# Antibody variants against the archaeal UPF0235 protein A4E30_00261

Target, UPF0235 protein A4E30_00261: MDLSKCLRPSADGSEMDIIVTPNSTSPGVQGVDPWRHRLVVKVRAPPEGGRANEEVEELLSSVLGAKVTVSRGHTQRMKVVRIQASEDAVKKSLSGGP

Starting antibody Fv, with heavy (HC) and light (LC) chains each numbered sequentially: VH: QVQLQESGPGLVKPSETLSLTCTVSGFSVDYIAWHWVRQAPGKGLEWLGVIYPGWATLYNTPFTSRLTISVDTSKNQFSLKLSSVTAADTAVYYCARISFGEESHWGQGTLVTVSS VL: EIVLTQSPDFQSVTPKEKVTITCRASQSVSFSLHWYQQKPDQSPKLLIKHTSDLASGIPSRFSGSGSGTDFTLTINSLEAEDAATYYCQQLYSKSRTFGQGTKLEIK

Folding the sequences together gives this model.
Amino acid sequence: MDLSKCLRPSADGSEMDIIVTPNSTSPGVQGVDPWRHRLVVKVRAPPEGGRANEEVEELLSSVLGAKVTVSRGHTQRMKVVRIQASEDAVKKSLSGGP
Amino acid sequence: QVQLQESGPGLVKPSETLSLTCTVSGFSVDYIAWHWVRQAPGKGLEWLGVIYPGWATLYNTPFTSRLTISVDTSKNQFSLKLSSVTAADTAVYYCARISFGEESHWGQGTLVTVSS
Amino acid sequence: EIVLTQSPDFQSVTPKEKVTITCRASQSVSFSLHWYQQKPDQSPKLLIKHTSDLASGIPSRFSGSGSGTDFTLTINSLEAEDAATYYCQQLYSKSRTFGQGTKLEIK
Repeated sequence: MDLSKCLRPSADGSEMDIIVTPNSTSPGVQGVDPWRHRLVVKVRAPPEGGRANEEVEELLSSVLGAKVTVSRGHTQRMKVVRIQASEDAVKKSLSGGP
Repeated sequence: QVQLQESGPGLVKPSETLSLTCTVSGFSVDYIAWHWVRQAPGKGLEWLGVIYPGWATLYNTPFTSRLTISVDTSKNQFSLKLSSVTAADTAVYYCARISFGEESHWGQGTLVTVSS
Repeated sequence: EIVLTQSPDFQSVTPKEKVTITCRASQSVSFSLHWYQQKPDQSPKLLIKHTSDLASGIPSRFSGSGSGTDFTLTINSLEAEDAATYYCQQLYSKSRTFGQGTKLEIK
């Protein structure tokens, strides 16, 4: 997948633009939305409350093998995450799946 | 408060299937990663596998042909089945929630002995 | 497969002593390394997450450091209750492997 428009370096690793699909029966990383340039992440949690953010952080951390924190968009489907890993490490992890 | 508790037979005959259940309380089993880990008497921890409900199940390489991990959402449980057991499968079996961003939660462990 | 090798396998220690345990990975695991404590007949307990983040409720005498392939758990003033077996675990790869363990006993 092409992450060039949603992933960028930051002082402490990387940042990534994501879009969250709540209330999913099949949670996981789906790929990049080619129109919004955001990584599509499905979660089981409903859209309101903090549970969706917790699920996003845990799911992405498990996929990426690194600490992930929601940094912007806590109440929105379009979020930004901070990742404790380099861009190259993130690209490598997402090419392999879970 | 999240709690995990293993249950199942303490004695299994060789060549049969070891079957364990982990009951989860204080958290929905539907949300992300649930692990099985075992520890043979006097030995170290051995990771068996993880289930991401609705998404993926990963097994440690030696167990890919014998191990099944599954979830029962209606009972808030996840389970382990290990087929064709031998004495080498005698261990304390732990269910666990192991994560990157949260505290790790472990059951108390249950000893399973494989013996004739 | 990522192999974690701990050193030492066993150490006899004196209270109030500074204790250092190492974990070496066969390939880089970045910062994705946890430390656990397991006392006799108990479940493992998380001490350190992500190399250096102290888990909730863990005394400040415990600390962790390292990155990539070389990691260290430090106990700055050993208490008798710290007699236990310590394990590192990497969460970088899909296999979530553990080190072989380091047993600390009180002299």

All structures were modeled, and every binding outcome is a prediction drawn from them rather than a measurement.

## Mutant 1

Changing HC phenylalanine 27 to tryptophan, HC tyrosine 31 to methionine and LC lysine 94 to glutamine was disfavored by the calculation relative to the starting baseline. Neither antibody was reliably placed on the target, leaving the effect of these CDR-H1 and CDR-L3 edits unexplained.

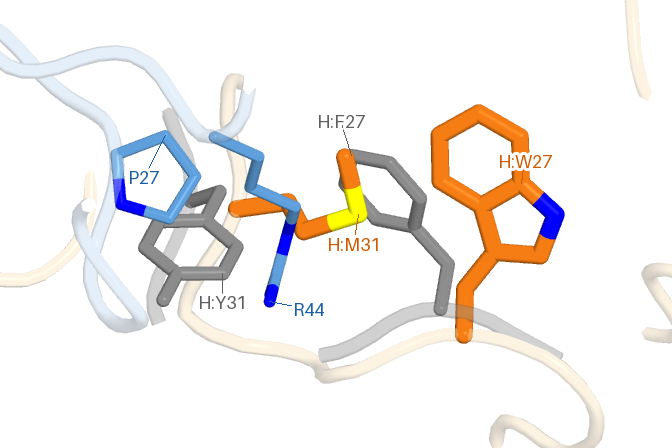
HC tyrosine 31 to methionine and phenylalanine 27 to tryptophan near target Pro27 and Arg44, with the old binder overlaid on the new pose (old side chains gray, new orange, target blue). Only one of the repeated predictions is pictured each time, with dashes for its possible hydrogen bonds; the text counts only contacts that most of the models share.

## Mutant 2

HC aspartate 30 to tryptophan, in CDR-H1, was disfavored. The pose remained uncertain and offered no structural explanation.

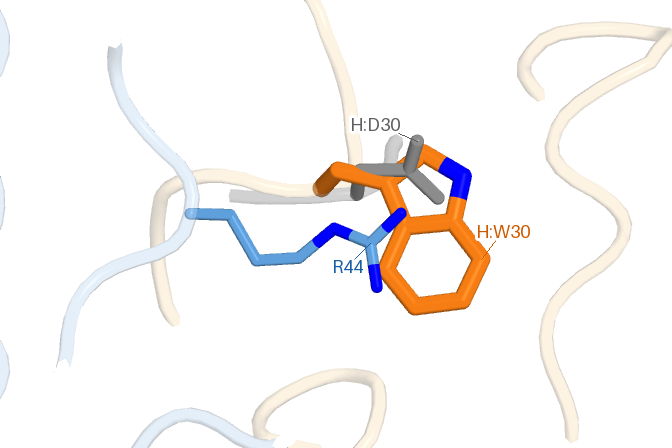
HC aspartate 30 to tryptophan, with target Arg44.

## Mutant 3

LC serine 30 to glutamate was strongly favored by the calculation and became the baseline. A well-defined complex emerged, in which this CDR-L1 glutamate lay against target Ser86 and hydrogen-bonded to its backbone and side chain. The longer, charged residue plausibly reached donors that serine could not.

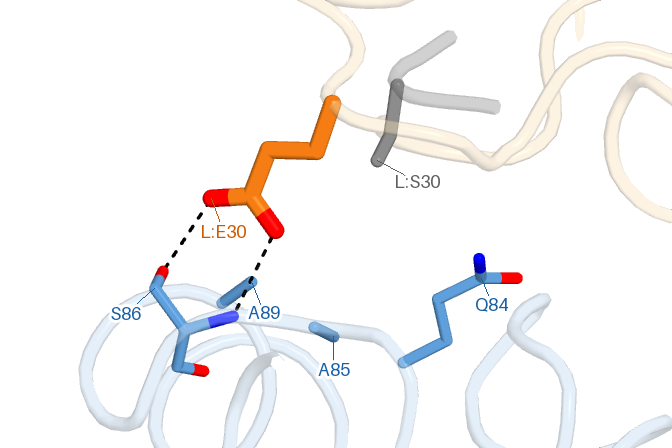
LC serine 30 to glutamate, with target Gln84, Ala85, Ser86 and Ala89.

## Mutant 4

HC tryptophan 55 to leucine, in CDR-H2, was strongly disfavored. Tryptophan had covered target Gly28, Val29 and Val63 and hydrogen-bonded to the Val29 backbone. Leucine retained only packing against Val29, suggesting that it was too small for this patch.

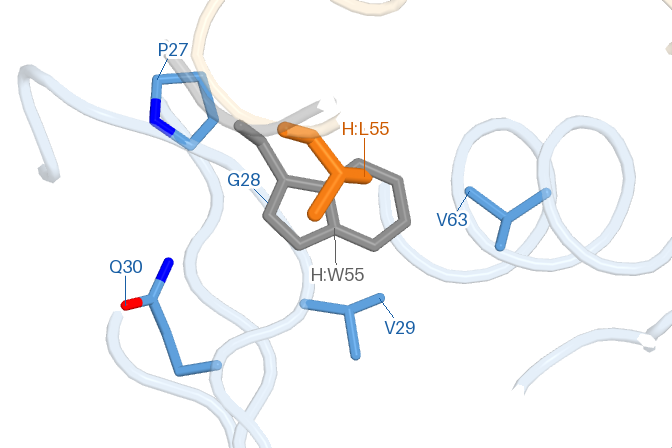
HC tryptophan 55 to leucine, with target Gly28, Val29 and Val63.

## Mutant 5

HC tryptophan 55 to methionine was neutral and was not retained. Methionine kept contact with target Gly28 and Val29 but lost the hydrogen bond and the Val63 packing. Its flexible reach, together with a new hydrogen bond from LC Arg96 to the target Val63 backbone, may have compensated.

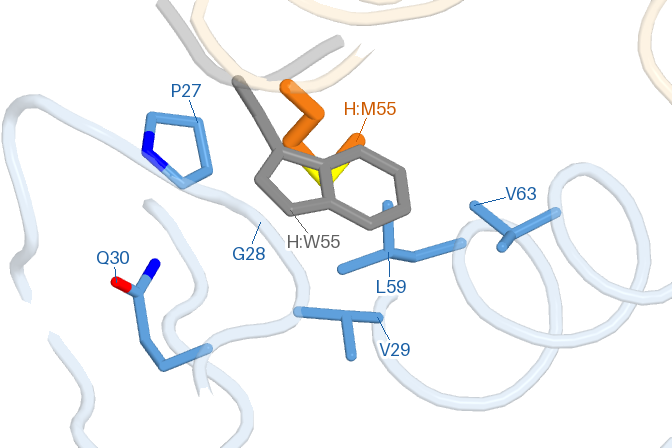
HC tryptophan 55 to methionine, with target Gly28, Val29 and Val63.

## Mutant 6

Changing HC tryptophan 55 to valine gave a mutant that the calculation disfavored. The short, branched side chain reached only target Gly28, again suggesting insufficient coverage. The contacts did not explain why valine cost less than leucine.

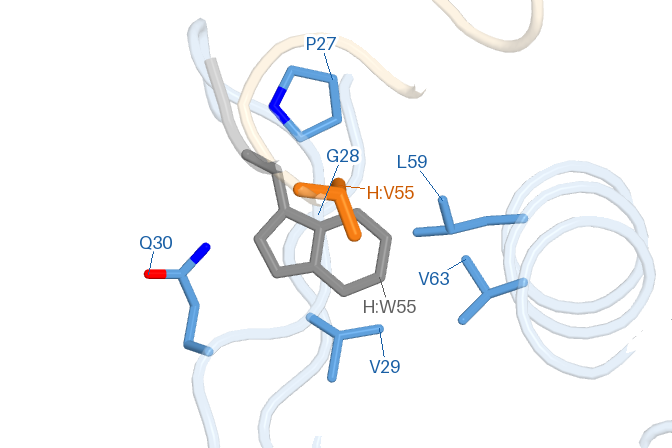
HC tryptophan 55 to valine, with target Gly28, Val29 and Val63.

## Mutant 7

Together, LC glutamate 30 to aspartate, LC serine 32 to alanine and LC aspartate 53 to asparagine were strongly disfavored. The original residues had supplied, respectively, hydrogen bonds to target Ser86, a hydrogen bond to the target Gly65 backbone and a salt bridge with target Lys67. The mutant had no dependable pose, and no single edit could be blamed.

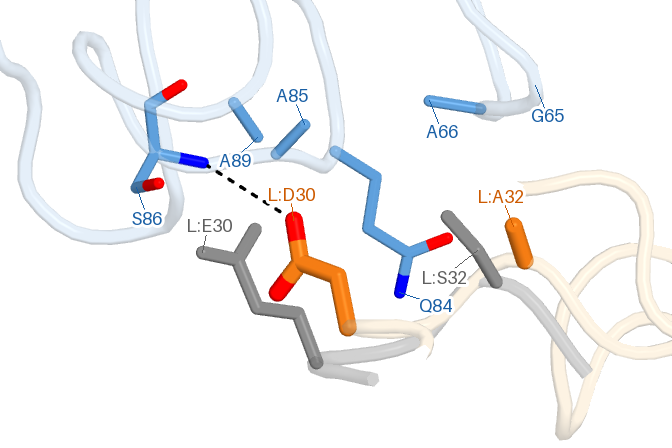
LC glutamate 30 to aspartate and serine 32 to alanine, with target Gly65 and Ser86.

## Mutant 8

HC tyrosine 52 to isoleucine, in CDR-H2, was favored and carried forward. Tyrosine had hydrogen-bonded to target Ser62 and rested against Ser62 and Val63, whereas isoleucine kept only the Val63 contact. HC Trp55 exchanged target Gly28 for Met1 and Leu94, LC Lys94 gained target Ser93, and HC Phe100 lost target Ser62. The smaller hydrophobic residue may have allowed its neighbors to settle more effectively.

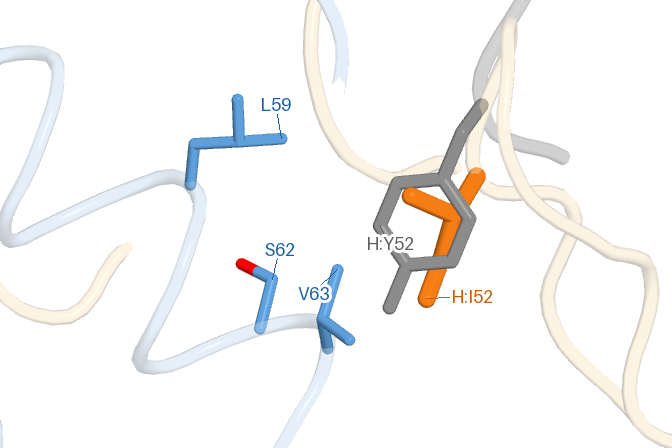
HC tyrosine 52 to isoleucine, with target Leu59, Ser62 and Val63.

## Mutant 9

LC serine 32 to glutamate, in CDR-L1, was heavily disfavored by the calculation. Serine had hydrogen-bonded to the target Gly65 backbone, and the mutant could not be placed with confidence. A larger, charged residue lacking a hydroxyl probably fitted poorly so near the target's main chain.

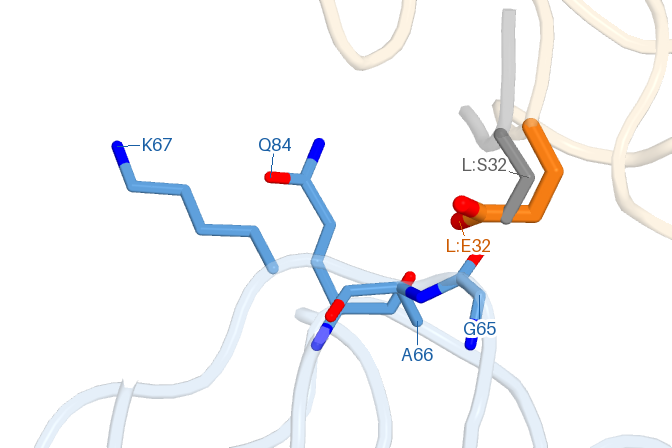
LC serine 32 to glutamate, with target Gly65, Ala66 and Lys67.

## Mutant 10

HC isoleucine 32 to leucine, HC proline 53 to isoleucine and HC phenylalanine 100 to tyrosine were jointly favored, and all entered the baseline. In CDR-H1, HC Leu32 extended the packing at target Glu58 to Leu59. HC Ile53 grazed target Pro27, as proline had, and also Gly28 and Leu59. In CDR-H3, HC Tyr100 kept its backbone hydrogen bond to target Glu58 but lost contact with Ser61.

New hydrogen bonds also joined HC Ser28 to target Arg44 and the backbones of HC Gly54 and target Val29. The loops may have seated better, although the contribution of each edit was unresolved.

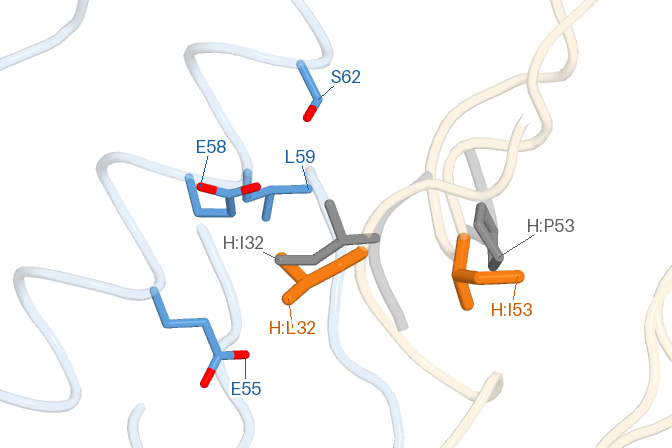
HC isoleucine 32 to leucine and proline 53 to isoleucine, with target Glu58 and Leu59.

## Mutant 11

LC aspartate 53 to glutamate made little difference, so the baseline stood. Either acid formed a salt bridge with target Lys67, suggesting that this CDR-L2 position tolerated extra length when its charge was preserved.

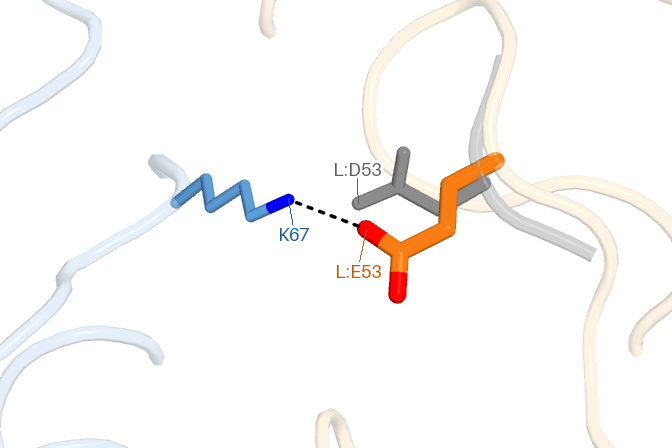
LC aspartate 53 to glutamate, with target Lys67.

## Mutant 12

HC tyrosine 100 to arginine was neither favored nor disfavored and was not kept. The backbone hydrogen bond to target Glu58 gave way to packing against Glu57 and Glu58 and a salt bridge with Glu57, while HC Arg97 paired with target Glu58. The cost of stripping water from these charges may have offset their attraction.

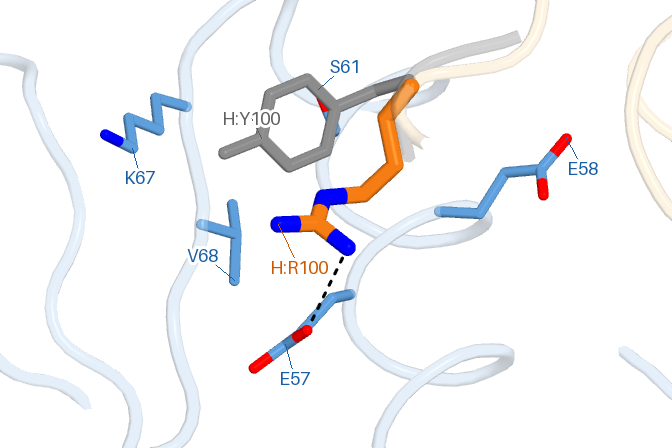
HC tyrosine 100 to arginine, with target Glu57, Glu58 and Ser61.

## Mutant 13

LC lysine 94 to serine left the prediction essentially unchanged, and lysine stayed. This CDR-L3 lysine had lain against target Ser93 and hydrogen-bonded to the Ser95 backbone. Serine made no persistent contact, so those interactions apparently contributed little.

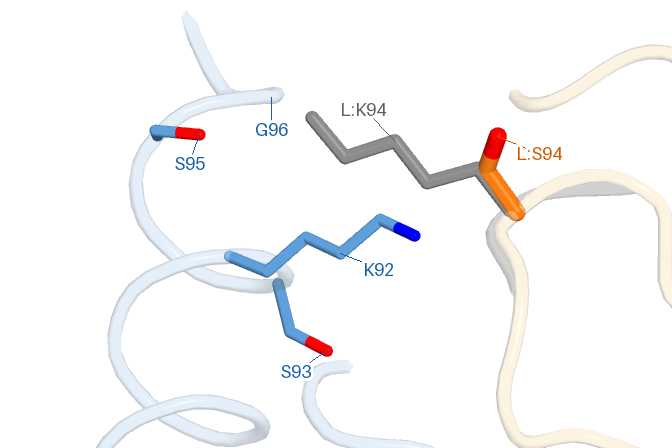
LC lysine 94 to serine, with target Ser93 and Ser95.

## Mutant 14

HC glycine 101 to isoleucine proved neutral and was set aside. Glycine had only brushed target Glu58, whereas isoleucine pressed against Glu54 and Glu58. A hydrocarbon side chain in CDR-H3 presumably gained little from this acidic surface.

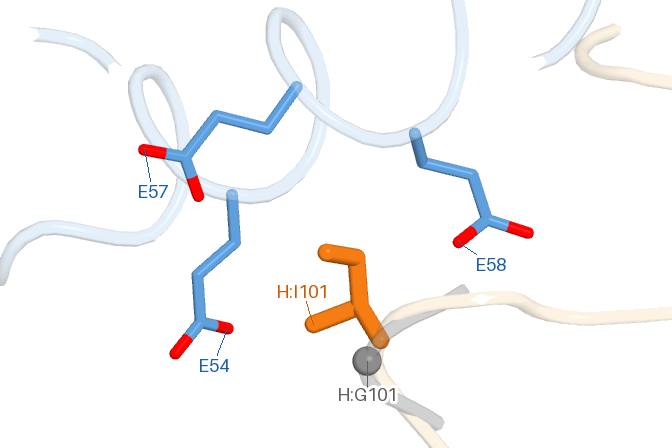
HC glycine 101 to isoleucine, with target Glu54, Glu57 and Glu58.

## Mutant 15

LC serine 32 to glycine was strongly disfavored. The hydrogen bond to target Gly65 disappeared, as did contacts from HC Ser28, Ile52 and Gly54 to target Arg44, Ser62 and Val29, respectively, although LC Phe31 gained target Ala85. With the alanine and glutamate mutants, this suggested that the position needed serine's hydroxyl and that small size alone was insufficient.

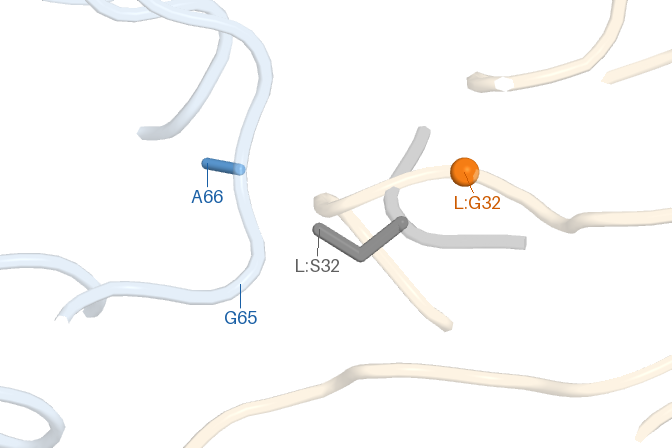
LC serine 32 to glycine, with target Gly65 and Ala66.

## Mutant 16

The combination of HC tryptophan 55 to methionine, LC phenylalanine 31 to glutamate and LC aspartate 53 to tryptophan was heavily disfavored. HC Met55 kept target Val29 and Val63 and gained Gly28 and Leu59, but lost Met1, Leu94, Gly97 and Pro98. LC Glu31 replaced packing against target Gln84 with a hydrogen bond, and LC Trp53 replaced the salt bridge to target Lys67 with packing.

HC Ser28, Leu32 and Gly54 also lost the contacts acquired in mutant 10. Methionine had been tolerated on an earlier baseline, but its share of this loss could not be isolated.

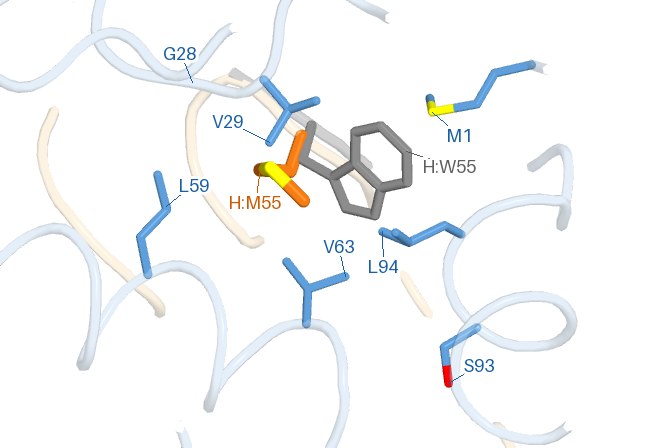
HC tryptophan 55 to methionine, with target Met1, Val29, Val63 and Leu94.

## Mutant 17

Changing HC aspartate 30 to methionine, HC serine 99 to glycine and LC arginine 96 to tyrosine was strongly disfavored by the calculation. The edits removed, respectively, a salt bridge with target Arg44, a hydrogen bond to target Glu58 and hydrogen bonds to the target Ser62 and Val63 backbones. HC Met30 merely skimmed target Pro27, HC Gly99 made no lasting contact, and LC Tyr96 grazed target Ser62.

HC Tyr31 and Tyr100 gained packing, while HC Ser28, Ile52 and Gly54 lost contacts. The missing polar interactions probably mattered collectively, though none was tested alone.

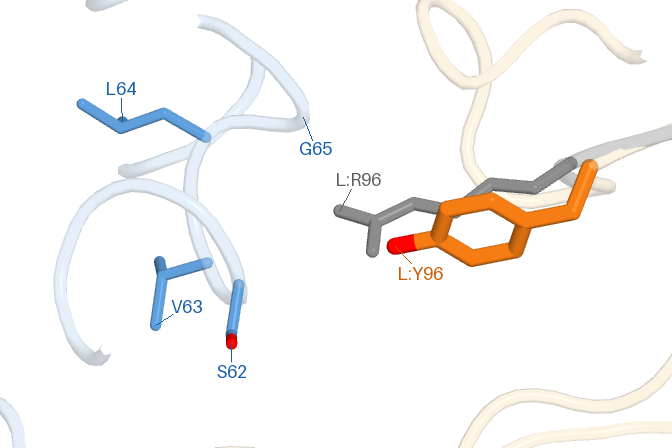
LC arginine 96 to tyrosine, with target Ser62, Val63, Leu64 and Gly65.

## Final design and target preferences

Mutant 10 was the best design and was strongly favored over the start. It carried LC Glu30 with HC Leu32, Ile52, Ile53 and Tyr100.

Final sequence: VH: QVQLQESGPGLVKPSETLSLTCTVSGFSVDYLAWHWVRQAPGKGLEWLGVIIIGWATLYNTPFTSRLTISVDTSKNQFSLKLSSVTAADTAVYYCARISYGEESHWGQGTLVTVSS VL: EIVLTQSPDFQSVTPKEKVTITCRASQSVEFSLHWYQQKPDQSPKLLIKHTSDLASGIPSRFSGSGSGTDFTLTINSLEAEDAATYYCQQLYSKSRTFGQGTKLEIK

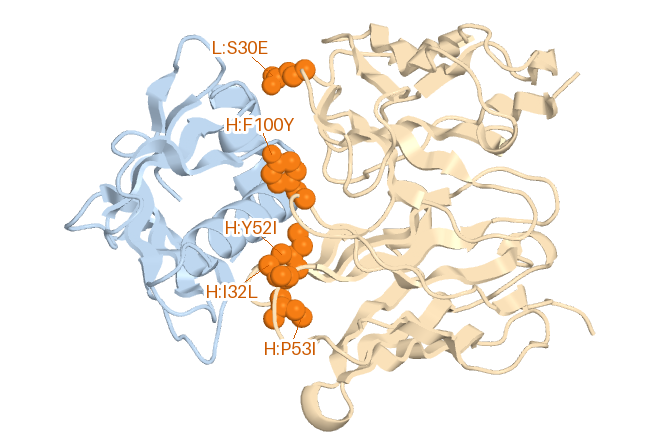
The final complex, with the target pale blue, the binder pale orange and side chains differing from the start as orange spheres.

On the light chain, the predictions favored glutamate at LC 30 to reach target Ser86 and serine at LC 32 to meet the target Gly65 backbone. Either acid served at LC 53, opposite target Lys67. On the heavy chain, they favored a compact hydrophobic residue at HC 52 and broad nonpolar coverage at HC 55, around target Val29 and Val63.

Support for HC Leu32, Ile53 and Tyr100 came only as a group, as did support for the polar contacts of HC Asp30, HC Ser99 and LC Arg96. Extra contacts from HC 100 or 101 to the target's acidic patch brought no predicted gain. The predictions argued against replacing LC Ser32, shortening HC Trp55 to leucine or valine, or removing several polar anchors at once.